The binder covered a patch of strands and loops on the UPF0301 protein M23134_01239 from Bacteroidota, where aromatic side chains lay among polar and acidic ones.

Target sequence: MSKQSVKKGDLLIAEPFLGDRNFERSVVLLCEHNDKGSFGFVLNQKANVSLKDVLEEDILEDVPLFVGGPVQQDTLHFIHRTPDLFDNTVEIAKGIFWGGDYEQLKAYLRVGKLQEQDIRFFLGYSGWGEEQLDQELGQNSWVVSASDAKFIFDTEPDQFWRGVLRRMGGKYKVMSHYPTDPRLN

Starting binder sequence: GLKELIEEFIKLQQQRVEFAIAGDSEKMNEAYFKSLDVFNEIKEENPEVAQKVQNKVLSTMPILPLVDLGYDAEPFKEDFEDAIEYIQSLADEQ

The binder's third helix lay across the target's Phe39, Leu76, His77 and Trp98, while its first two helices reached the target loop carrying Gln72 and Asp74. All complexes here were modelled, and all binding outcomes predicted rather than measured.

## Mutant 1: R16Q and L69A

When it came to R16Q with L69A, predicted binding got far worse. The binder's Arg16 had hydrogen-bonded to target Gln72 and formed a salt bridge with Asp74, while its Leu69 had rested on target Glu32 and Gly37 through Phe39. The mutant could not be placed reliably, perhaps for want of the charge, the nonpolar bulk or both.

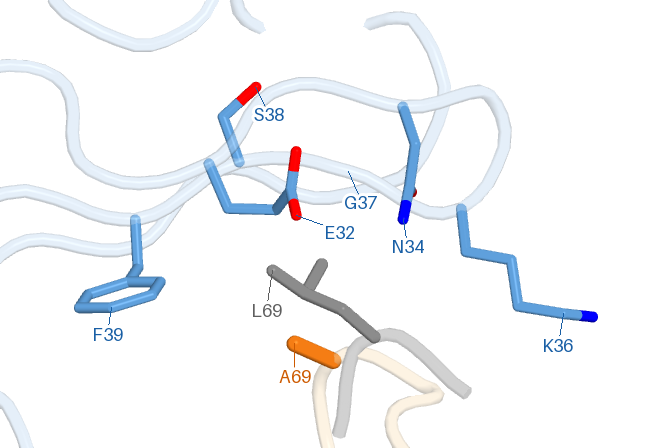
L69A, overlaid on the earlier pose near target Glu32 and Phe39, with the old side chain gray, the new orange and target residues blue. Only one of the repeated predictions is pictured each time, with dashes for its possible hydrogen bonds; the text follows the consensus of the predictions, so the two can differ.

## Mutant 2: R16H and L58M

Following R16H and L58M, the modelled complex showed severely impaired binding and no dependable arrangement. Histidine, shorter and mostly neutral, probably could not replace the arginine's salt bridge. Methionine may also have disturbed the fit of binder Leu58 against target Asp74, Thr75 and Leu76.

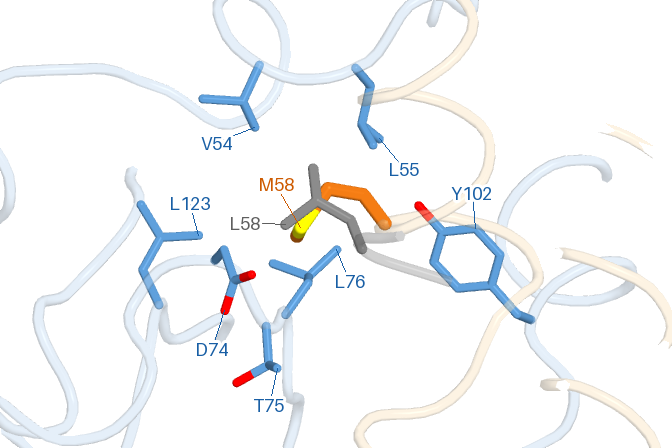
L58M, overlaid on the earlier pose near target Asp74, Thr75 and Leu76.

## Mutant 3: Y32E and L58H

In silico, Y32E with L58H lowered affinity sharply, leaving the binder's position uncertain. Its Tyr32 had lain against target Gln72 and Asp74, so glutamate risked bringing like charges together, while histidine put a polar ring where leucine had met target Leu76.

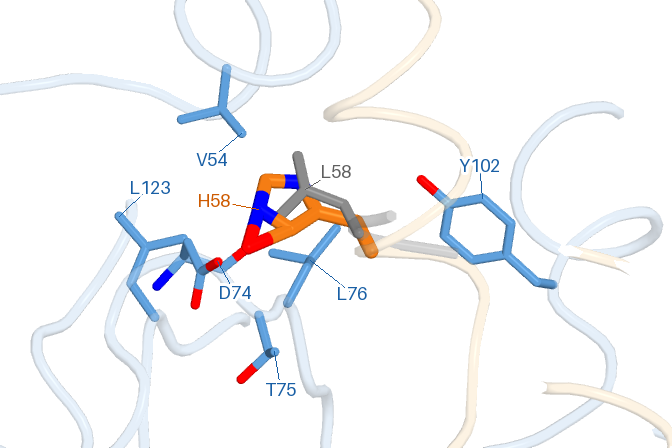
L58H beside target Asp74, Thr75 and Leu76.

## Mutant 4: N29D and P65M

The predicted effect of N29D with P65M was strongly detrimental, and no convincing complex emerged. Binder Asn29 had made no lasting contact, whereas Pro65 had nestled against target Phe39, His77 and Tyr125. Proline's compact ring suits aromatic faces, making its loss the likelier cause.

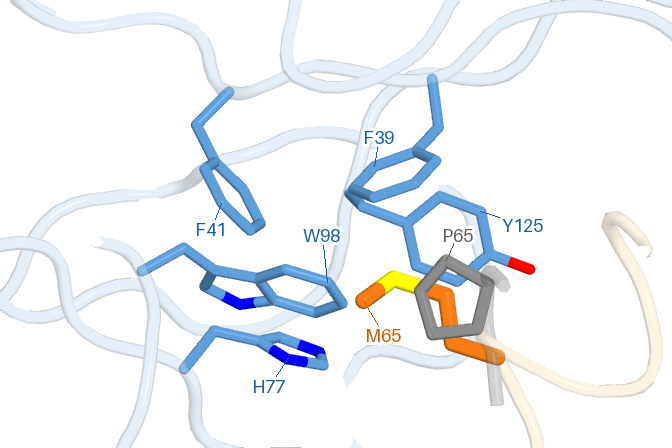
P65M beside target Phe39, His77 and Tyr125.

## Mutant 5: N29D and F33Y

For N29D with F33Y, the computed result was a gain in binding over the running best, until then the starting design. Neither binder position had engaged the target steadily. Afterwards Asp29 only grazed target Gln72 and binder Tyr33 still had no regular partner, so the contacts did not explain the gain. Both mutations were carried forward.

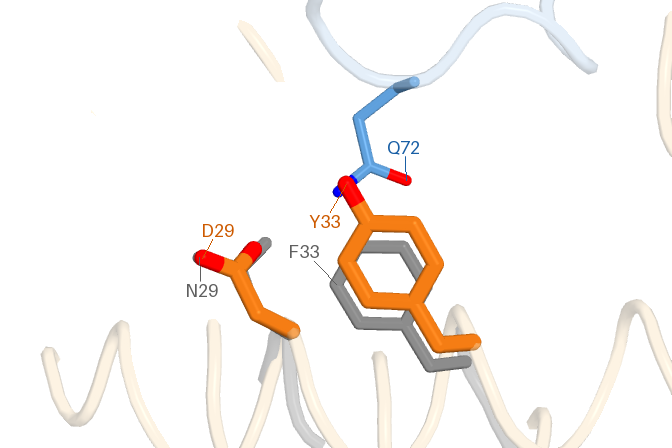
N29D and F33Y with target Gln72.

## Mutant 6: V57H and L66Y

When V57H and L66Y were introduced, the predicted complex was far weaker than the running best. Binder His57 hydrogen-bonded to target Asp74, which valine had only brushed, and Tyr66 met target Trp98 as leucine had. Binder Gln54 even gained a hydrogen bond to the backbone of target Val54. These contacts left the loss unexplained.

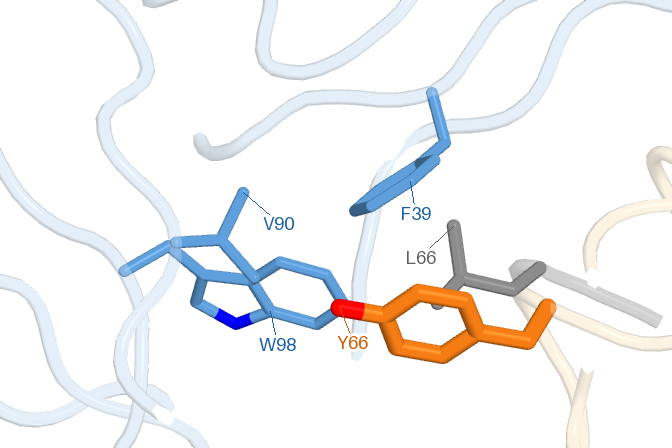
L66Y beside target Phe39, Val90 and Trp98.

## Mutant 7: I63Q and L66W

With I63Q and L66W, predicted binding got far better. In the running best, binder Leu66 had leaned only on target Trp98; tryptophan also reached Cys31, Glu32, Phe39, Val90 and Ile92. The binder's Gln63 and Pro62 newly met target Trp98, while its Leu58 and Met61 let go of target Thr75. The broad indole plausibly filled a largely nonpolar hollow, though its contribution could not be separated from the glutamine's. Both joined the running best.

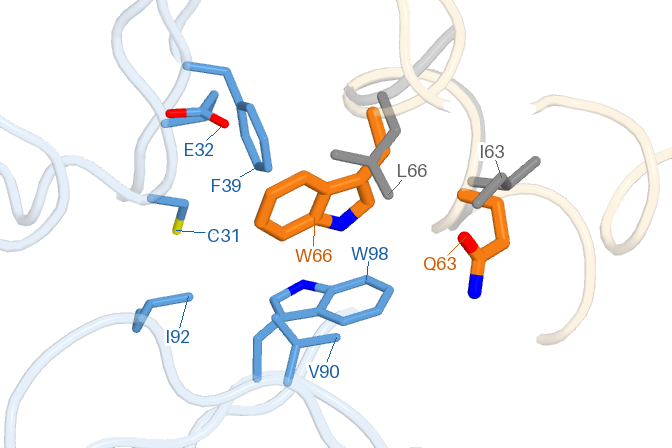
L66W and I63Q among target Cys31, Phe39, Val90, Ile92 and Trp98.

## Mutant 8: L58R and L69Q

Following L58R and L69Q, modelled binding was greatly impaired, with no trustworthy placement. Binder Leu58 had touched target Val54, Asp74 and Leu76, sharing a backbone hydrogen bond with the last, and binder Leu69 had covered the stretch around target Phe39. Charged or polar replacements were probably costly to bury there.

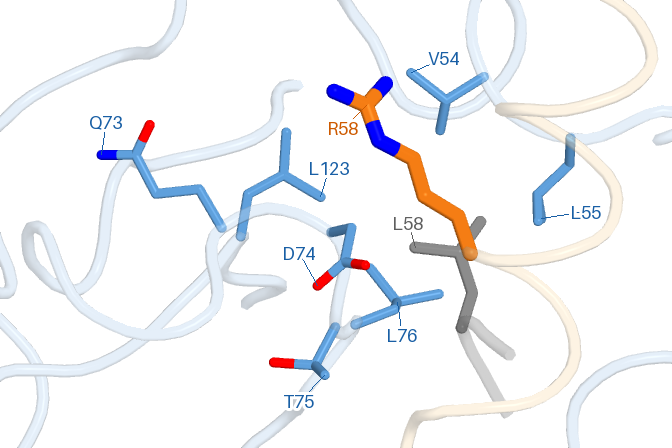
L58R beside target Val54, Asp74 and Leu76.

## Mutant 9: S59A and W66Y

S59A with W66Y was expected to lower affinity substantially. Binder Ala59 kept serine's contact with target Tyr102. Binder Tyr66 held target Glu32, Phe39 and Trp98 but lost Cys31, Val90 and Ile92, and the binder's Leu58 and Pro62 also shed packing. A smaller aromatic ring with a polar tip apparently could not stand in for indole.

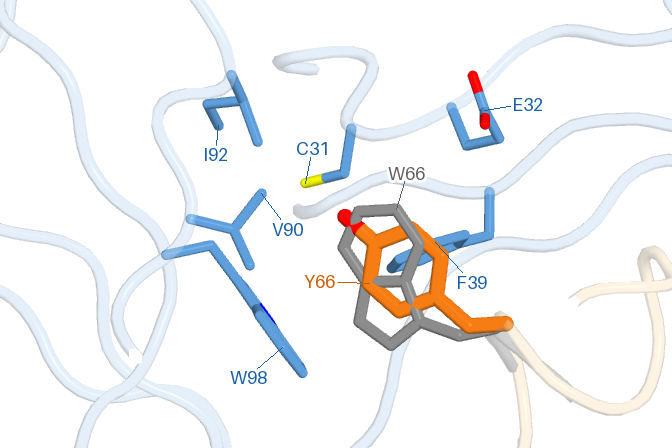
W66Y among target Cys31, Phe39, Val90, Ile92 and Trp98.

## Mutant 10: N55Y and W66L

The computed effect of N55Y with W66L on binding was detrimental. Binder Tyr55 settled against target Leu55, Glu56 and Lys106, where asparagine had only skimmed the surface, but binder Leu66 retained just target Phe39 and Trp98. The added packing seemingly did not make up for the emptier hollow.

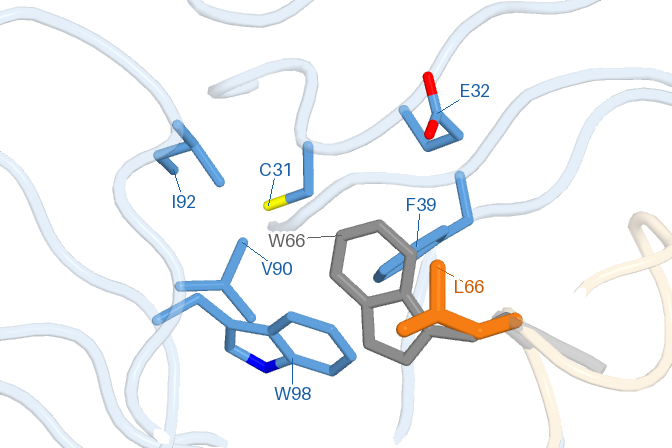
W66L among target Phe39, Val90, Ile92 and Trp98.

## Mutant 11: R16P and Y32Q

Binding predicted for R16P with Y32Q showed a large loss relative to the running best, and the geometry was unresolved. Both original side chains had held target Gln72 and Asp74, with the tyrosine also hydrogen-bonding to the backbone of target Gln73. Besides removing the salt bridge, proline may have distorted the binder's first helix.

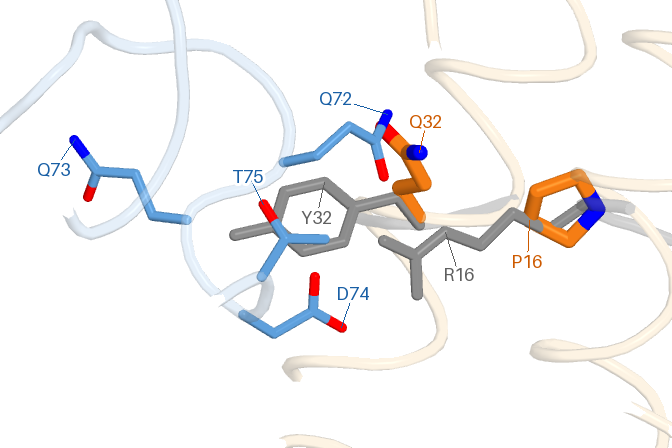
Y32Q and R16P, overlaid on the earlier pose near target Gln72, Gln73 and Asp74.

## Mutant 12: N55F and P65F

When N55F and P65F were introduced, the modelled complex was much weaker and had no well-defined orientation. Binder Asn55 had made only glancing contacts, so suspicion fell on replacing Pro65. Phenylalanine may have been too bulky against target Phe39, His77 and Tyr125.

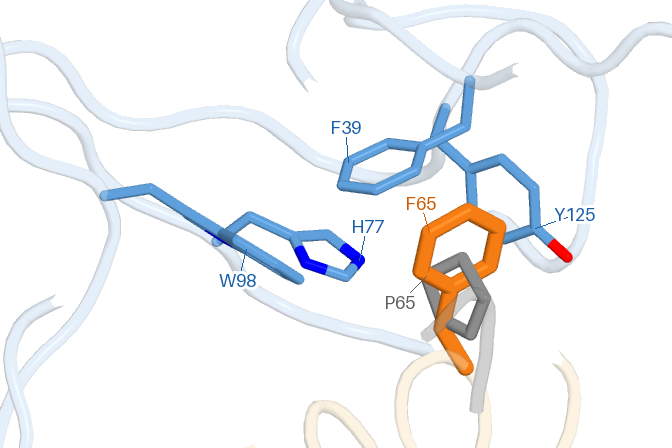
P65F beside target Phe39, His77 and Tyr125.

## Mutant 13: L69N and Y71R

As for L69N with Y71R, predicted binding got much worse. Binder Asn69 kept the backbone hydrogen bond to target Asn34 but lost packing on Lys36, Gly37 and Ser38. Binder Arg71 exchanged tyrosine's hydrogen bond and packing with target Glu32 for a salt bridge, yet also approached target Lys8. Repulsion and lost packing may have outweighed the new pairing.

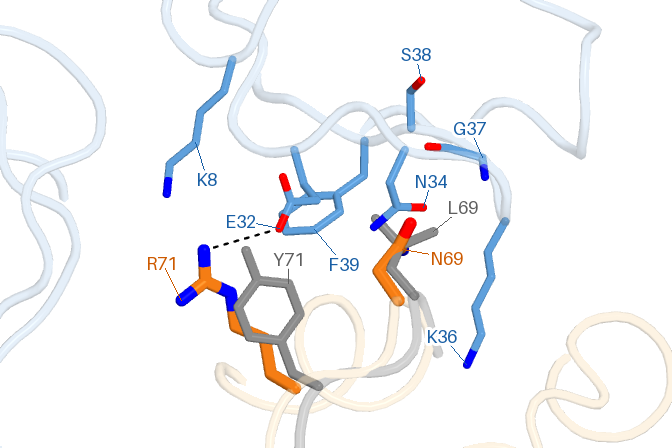
L69N and Y71R near target Lys8, Glu32, Asn34 and Phe39.

## Mutant 14: P62Q and P65E

Following P62Q and P65E, computed binding was heavily impaired. Binder Pro62 had touched target Thr75, Leu76, His77 and Trp98; glutamine kept only Trp98. Binder Glu65 gained a hydrogen bond to target Tyr125 but lost His77. That bond probably could not repay the loss of close-fitting rings, which may also have shaped the binder's backbone.

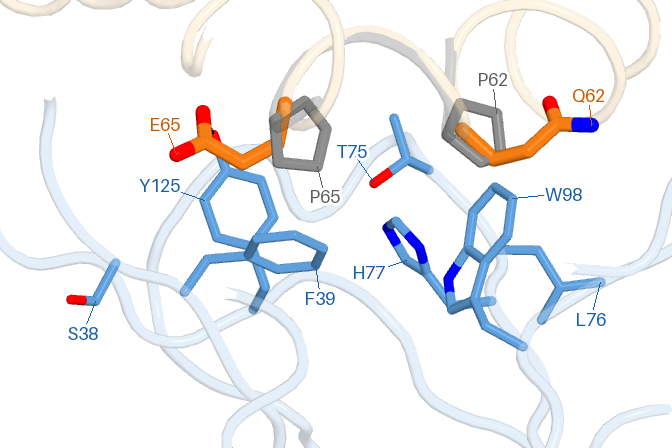
P62Q and P65E near target His77, Trp98 and Tyr125.

## Mutant 15: R16T and P65T

In silico, R16T with P65T reduced affinity greatly and gave no credible docking. Threonine offered neither arginine's charge and reach toward target Asp74 nor proline's ring against the target's aromatic residues, and either deficit could have been responsible.

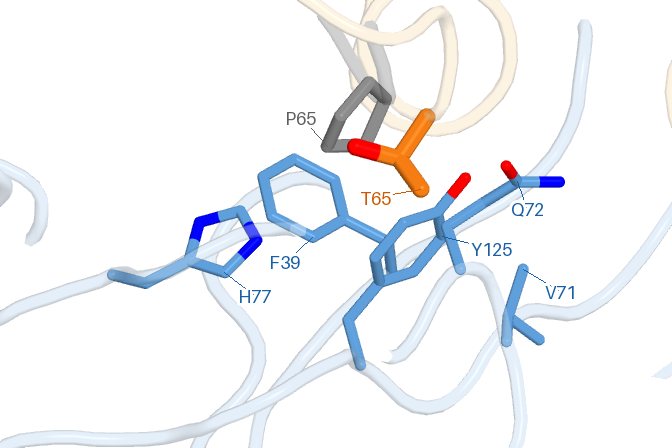
P65T, overlaid on the earlier pose near target Phe39, His77 and Tyr125.

## Mutant 16: L58I and L69Y

The effect of L58I with L69Y on predicted binding was highly unfavorable. Binder Ile58 kept leucine's packing partners and added target Leu123, but lost the backbone hydrogen bond with Leu76. Binder Tyr69 gave up target Glu32 and Lys36, and a hydrogen bond from binder Asp29 to target Gln72 disappeared. Shape thus appeared to matter as well as hydrophobicity.

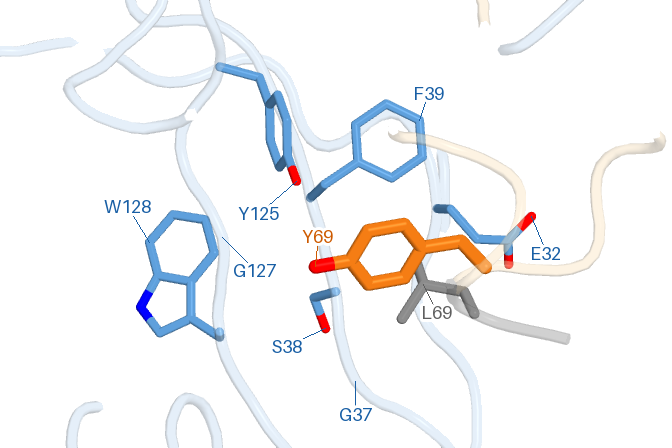
L69Y beside target Glu32, Gly37, Ser38 and Phe39.

## Mutant 17: Q54E and L69A

For Q54E with L69A, the prediction was a large loss of binding against the running best, without a reliable complex to inspect. Binder Gln54 had scarcely reached target Val54, so the likelier cause was shortening binder Leu69, which had spanned target Glu32 and Lys36 through Phe39.

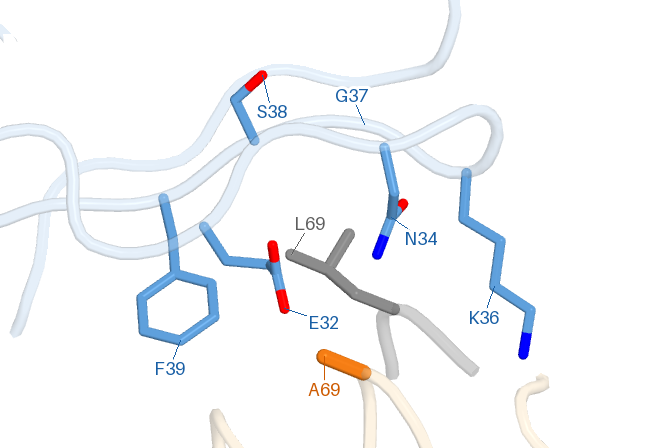
L69A beside target Glu32, Lys36 and Phe39.

## What the target wanted

The best design was mutant 7, carrying N29D, F33Y, I63Q and L66W, and it was predicted to bind far better than the start.

Final binder sequence: GLKELIEEFIKLQQQRVEFAIAGDSEKMDEAYYKSLDVFNEIKEENPEVAQKVQNKVLSTMPQLPWVDLGYDAEPFKEDFEDAIEYIQSLADEQ

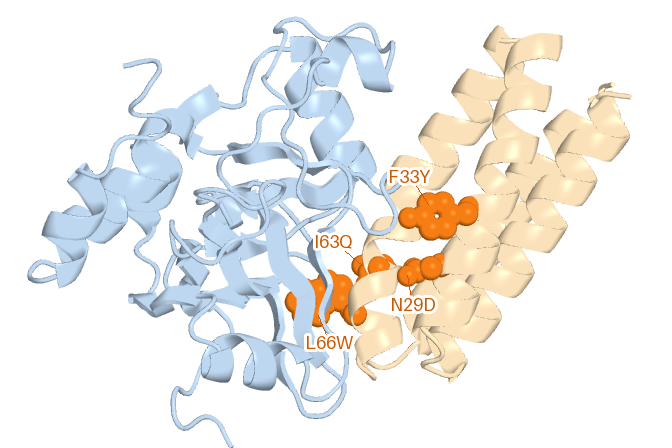
The whole final complex, with the target pale blue, the binder pale orange and the side chains of N29D, F33Y, I63Q and L66W as orange spheres.

The predictions favored a closely fitted, largely nonpolar face on the binder's third helix: leucine at 58 against target Leu76, prolines at 62 and 65 around target His77, tryptophan at 66 reaching target Val90 and Ile92, and leucine at 69 beside target Phe39. Around that face, they favored binder Arg16 and Tyr32 on the target's Gln72 to Asp74 loop, and binder Tyr71 on target Glu32. The binder's Asp29, Tyr33 and Gln63 belonged to favorable pairs, but because mutations always came together, each individual preference remained an inference.

The models disfavored pairs that removed the binder's charge at 16, replaced its interface prolines, shrank its Trp66, or changed the shape or polarity of its Leu58 or Leu69. A new hydrogen bond or salt bridge did not rescue predicted binding in mutants that gave up this packing.